Interviewer: The target is a C-type lectin domain-containing protein: MSLLRTFNDSRTFCSSLSPPAYVIEVQSQAENDWLLELTATLCEAPNKYWLNGYDTDNSGTFTWINGQNQTTYTNWHTGQPDDFYGIGSEKCIVSSTGFEGVWVDIQCTESRPVVCERNV

The starting binder is a nanobody: QVQLQESGGGLVQPGGSLRLSCAASGFTFSDYAMNWVRQAPGEGREWVSSISYRRGYTYYADSVKGRFTIARDNVKNTLYLLMDSLKSDDTAVYYCARDEATAKSIEDQYSSWGQGTQVTVSS

A model of the two together, with the target as the first chain:
């Protein structure tokens, strides 16, 4: 969690690790709570960091890119997702440490830190 | 209307201590993460410390870790920064800033600021 990357660069970074990983996906409140403790320990400043969700059809519905099955768990901040700059403008998700893991949609071209995870 | 009023700055010798306060009004204080940001003469703004909105997780810049303590009182709607072991490098105007949870860019992260309080550390 040190360099800021666009969403696509973050996916490439995680997949280039040995062994390969992917951008973190949050599928339950328990996983969200675990990430809060991890990021509070590892990060110097509060950040919004990439989650591996994407709005593939511009419907405002986000799905996990790596997950086989989608869960119903969401943790959107009130009023999010909102595509603030117009329909389909904000297709990526960040999680906020200062707001204890609530989600906001942003442009995928923003530069944010990333957490990578592996299925092992 | 969002209002943030910092106080508690002053002139202090190296090794000294100060407590800064930030009185907040015009919003539900307990719904927002809060930040201290400082600006030294001729420099850009530097993030100092943050506290999360409900569980009160605290975050510190490396330059102040172990010396400064952020705290909040959601009953009095007040943010605090307890500064110990002050050094000349801590000389700056200190600002209280509300975190904008839904900000879409880093530049928009802090849209509400106080007027600042001057801290001067010199012998």
């Amino acid at each position: 969690m040190s360099l800021l990357r666009t969403f696509n660069d973050s996916r490439t970074f995680c997949s280039s690790l040995s062994p390969p990983a992917y951008v973190i996906e949050v599928q339950s409140q328990a996983e969200n709570d675990w990430l809060l403790e991890l990021t509070a320990t590892l990060c110097e400043a509060p950040n919004k960091y990439w989650l591996n969700g994407y709005d593939t059809d511009n419907s405002g519905t986000f799905t996990w890119i790596n997950g086989q099955n989608q869960t119903t768990y969401t943790n959107w901040h009130t009023g999010q997702p909102d595509d603030f700059y117009g329909i389909g403008s904000e297709k990526c998700i960040v999680s906020s440490t200062g707001f204890e893991g609530v989600w906001v949609d942003i442009q995928c071209t923003e530069s944010r830190p990333v957490v990578c995870e592996r299925n092992v | 209307q969002v209002q943030l009023q910092e106080s508690g700055g002053g002139l202090v010798q190296p090794g000294g201590s100060l407590r800064l306060s930030c009185a907040a009004s015009g919003f539900t204080f307990s719904d927002y993460a809060m930040n201290w940001v400082r600006q030294a003469p001729g420099e850009g703004r530097e993030w100092v410390s943050s506290i999360s909105y409900r569980r009160g997780y605290t975050y510190y810049a490396d330059s102040v870790k172990g010396r400064f303590t952020i705290a909040r009182d959601n009953v009095k709607n007040t943010l605090y920064l307890l500064m110990d072991s002050l050094k000349s490098d801590d000389t700056a105007v200190y600002y209280c800033a509300r975190d904008e949870a839904t900000a879409k860019s880093i530049e928009d992260q802090y849209s509400s600021w106080g007027q600042g309080t001057q801290v001067t550390v010199s012998s």

Where do they meet?

Designer: Numbering each chain sequentially, the binder's CDR1 and CDR2 loops meet target loop G98–E100, and CDR2 also reaches the helix carrying D33 and E37. The framework rests on target E44–P46, while CDR3 extends toward target H77 and Q80. All structures and binding changes here are computed, not measured.

Interviewer: What happens to binding with the binder substitution K104V?

Designer: It is predicted to decrease, so K104 stays. This CDR3 lysine forms salt bridges with target D82, E90 and D105. Valine cannot pair with charges, which probably explains the loss, though the design cannot be placed reliably.

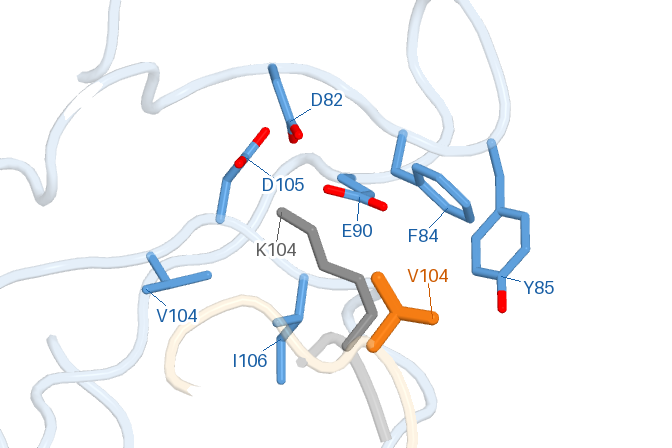
K104V near target D82, E90 and D105, with the old side chain gray, the new one orange and target residues blue. These views use one predicted model apiece and draw its polar contacts as dashes; the description keeps to bonds found in a majority of the models.

Interviewer: Is the Y57K design a better binder than the start?

Designer: Yes, it is predicted to be far better, and becomes the best design so far. The CDR2 tyrosine lies against target L36, E37, A40 and E100, hydrogen-bonding to E37. Lysine makes a salt bridge with E37 instead, and binder Y59 gains a hydrogen bond to the backbone of target T97. Both plausibly help in this setting.

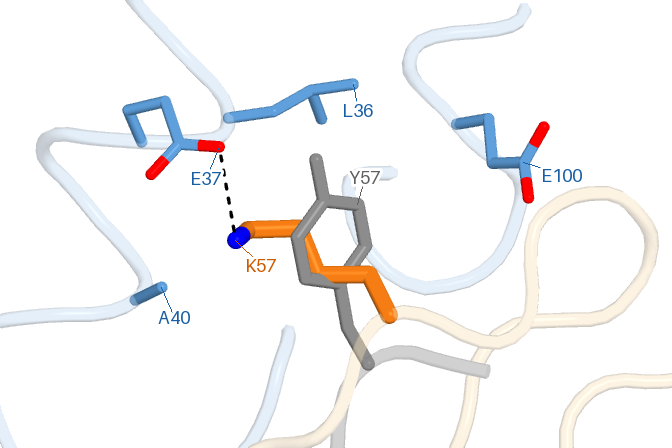
Y57K beside target L36, E37, A40 and E100.

Interviewer: Is binding preserved if R55G is added?

Designer: No, predicted binding is reduced, and R55 stays. This CDR2 arginine bridges to target D33 and E100, whereas glycine holds no lasting contact. Those bridges appear useful in this particular design.

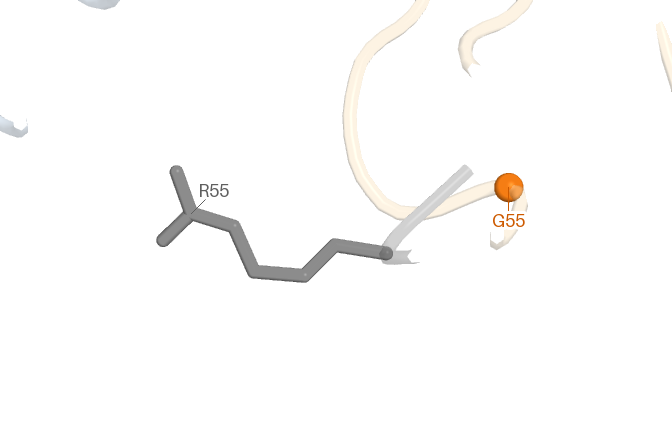
R55G, with the old binder laid onto the new pose.

Interviewer: How do you rate G56N with Y59H?

Designer: Most likely very harmful, by the prediction. In CDR2, G56 only grazes target E100, while Y59 rests on target A40 and P46 and bonds to T97. The design has no reliable placement, so neither substitution can be singled out.

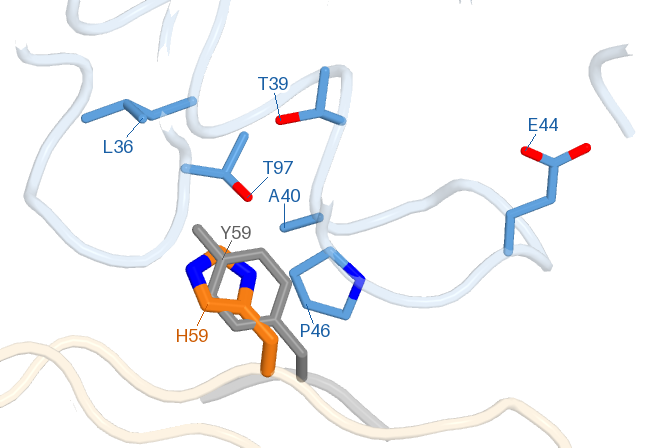
Y59H among target A40, P46 and T97.

Interviewer: What do D99E and K104E do together?

Designer: Predicted binding increases, and both carry forward. Binder residue 99 touches target F99 either way. E104 leaves the lysine's acidic partners for a salt bridge with target K91 and hydrogen bonds with Q107 and R112, despite nearby E110. Binder A103 and I106 gain contacts as T102 loses some. CDR3 seems to find another footing, though the credit belongs to the pair.

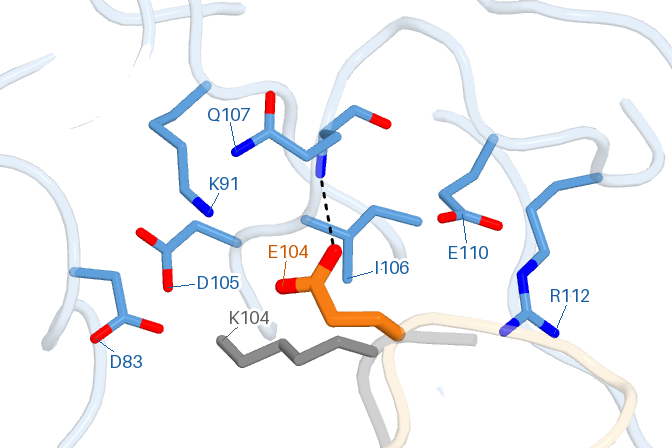
K104E with target K91, Q107, E110 and R112.

Interviewer: Does Y53R with I106D beat the best design so far?

Designer: No, it is modelled as a far poorer binder. R53 in CDR2 keeps the tyrosine's contacts and adds a salt bridge to target E100. D106 in CDR3 trades packing on target L4 and R112 for a bridge to R112. That lost packing, or binder S52 losing its hydrogen bond to target E100, may outweigh the new bridges.

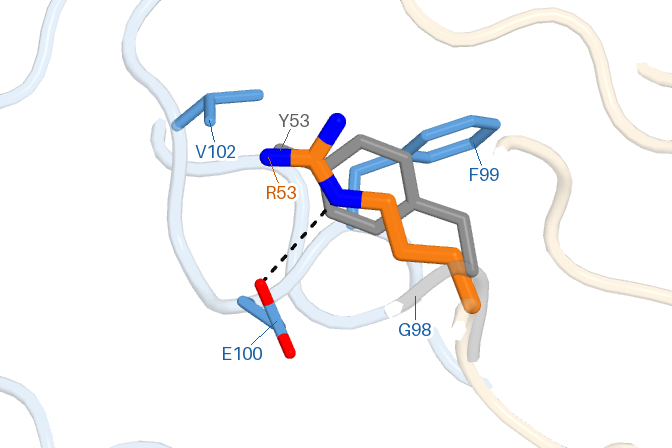
Y53R beside target G98, F99 and E100.

Interviewer: Does binding survive R55G with E100D in the binder?

Designer: Yes, it is essentially preserved in the prediction, but neither is kept. Binder residue 100, in CDR3, bonds to target K48 through its backbone either way. The R55 bridges vanish, but binder R54 gains one to target E100, perhaps compensating.

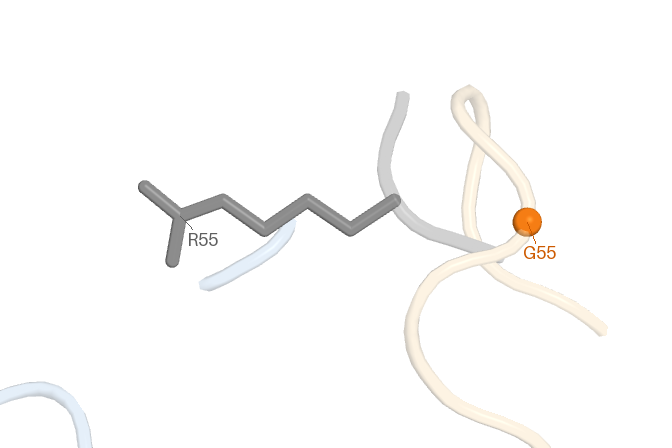
R55G, with the earlier binder superimposed on the new pose.

Interviewer: How would you rate R55G with K57Y?

Designer: Beneficial, the prediction says, making this the best design so far. Salt bridges to target D33, E37 and E100 go, while the restored tyrosine covers L36, E37 and E100. The contacts don't explain the reversal from the single substitutions. Positions 55 and 57 may depend on each other, or on the altered CDR3.

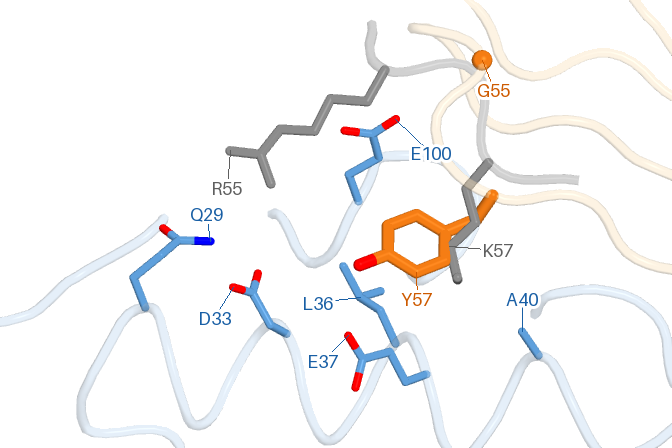
K57Y and R55G with target D33, L36, E37 and E100.

Interviewer: What happens with S52Y and Y57H?

Designer: Predicted binding falls sharply. In CDR2, Y52 lacks the serine's hydrogen bond to target E100, and H57 loses the tyrosine's packing. Binder Y53 and G56 also lose backbone bonds to target G98 and E100, suggesting a poorer fit between the loops.

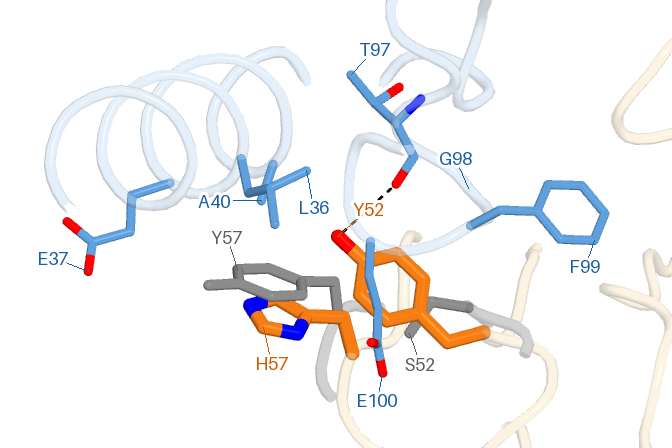
S52Y and Y57H near target L36, E37, G98 and E100.

Interviewer: Is T102E better than the best design so far?

Designer: No, they are predicted to be on par, so T102 stays. This CDR3 threonine only brushes the target. Glutamate hydrogen-bonds to target H77 and Q80 but approaches D82, where repulsion may cancel the gain.

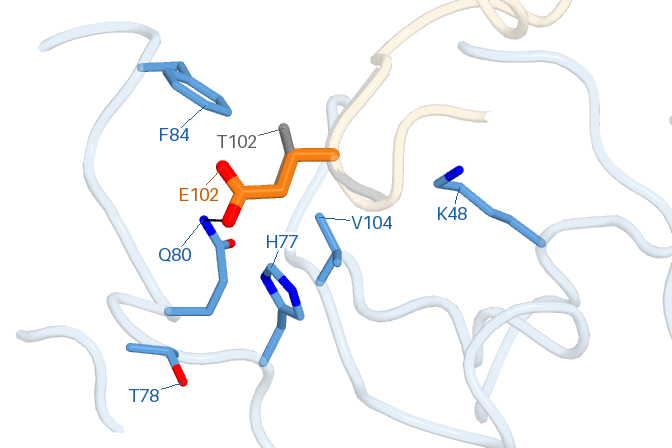
T102E near target K48, H77 and Q80.

Interviewer: Is binding preserved with Y32H and S52V?

Designer: No, it is expected to drop. Residue 32 in CDR1 hardly reaches target F99 either way. V52 still touches target G98 and E100 but has no hydroxyl to bond with E100, which also loses contact with binder G56 and Y57. That suggests position 52, without isolating it.

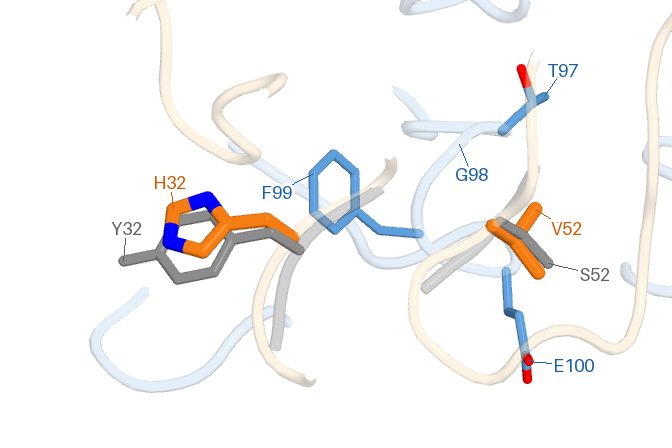
S52V and Y32H with target G98, F99 and E100.

Interviewer: How does A101I rate?

Designer: Most likely neutral for predicted binding, and it isn't kept. This CDR3 alanine touches target H77 and F99 and bonds to K48 through its backbone. Isoleucine retains all that and reaches target S96, V102 and V104, so there seems to be room for bulk but little reward.

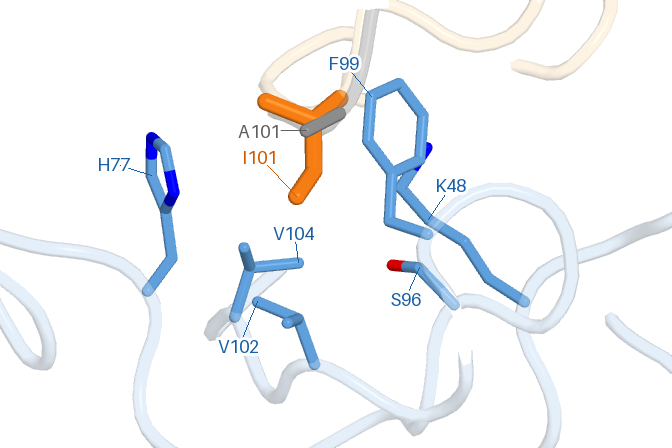
A101I among target H77, S96, F99, V102 and V104.

Interviewer: What follows from S52F with Y53R?

Designer: A large decrease in modelled binding. F52 adds contact with target L36 and T97 but loses the hydrogen bond to E100. R53 bridges to target E100 but loses the backbone pairing with G98. The original hydrogen bonds seem to matter more than these additions.

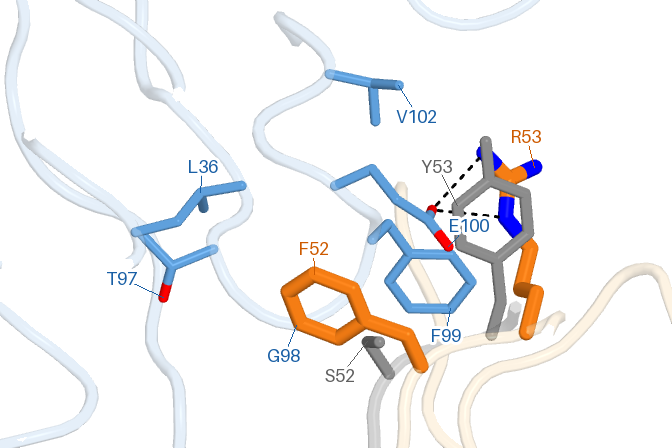
S52F and Y53R beside target L36, T97, G98 and E100.

Interviewer: Does A33S with S52D make a better binder?

Designer: No, a poorer one is predicted. Residue 33 in CDR1 lies against target G98 and F99 either way. D52 replaces a hydrogen bond to target E100 with a nearby negative charge, which probably repels it.

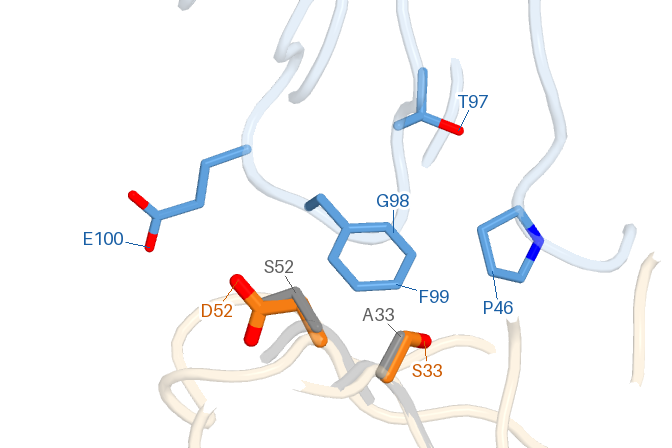
S52D and A33S near target G98, F99 and E100.

Interviewer: Does binding hold with S50W and Y57K?

Designer: No, it is predicted to be greatly reduced. In CDR2, S50 sits against target P46, and Y57 against L36, E37 and E100. Tryptophan may be too bulky, but without a dependable pose the cause is uncertain.

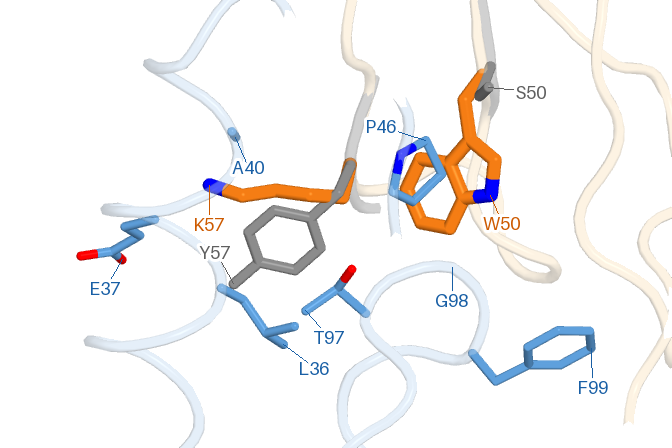
Y57K and S50W, laid onto the earlier design's pose, near target L36, E37 and P46.

Interviewer: Which design ranks highest overall?

Designer: The one carrying R55G, D99E and K104E, with tyrosine back at 57. It has a confidently modelled interface and is predicted to bind far better than the start: QVQLQESGGGLVQPGGSLRLSCAASGFTFSDYAMNWVRQAPGEGREWVSSISYRGGYTYYADSVKGRFTIARDNVKNTLYLLMDSLKSDDTAVYYCAREEATAESIEDQYSSWGQGTQVTVSS

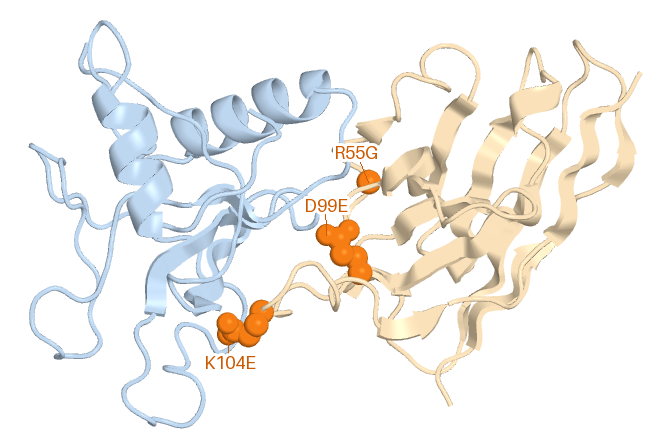
The final complex, with the target pale blue, the binder pale orange and side chains that differ from the start as orange spheres.

Interviewer: What does this target want from a binder?

Designer: The predictions favor a close fit around target G98–E100: a small hydrogen-bond donor at binder S52, backbone bonds from Y53 and G56, and packing from A33. Binder W47, S50 and Y59 cover target C43–P46. At binder 57, lysine is favored in the starting background, while tyrosine does well alongside G55 and the altered CDR3. There, the predictions favor E99 together with E104, whose charge meets target K91.

They disfavor valine at binder 104, and the designs with aromatic, branched or acidic residues at 52, arginine at 53, tryptophan at 50 or histidine at 59, though each of those designs carries a second substitution. Larger side chains at binder 101 and 102 add contacts without a predicted gain.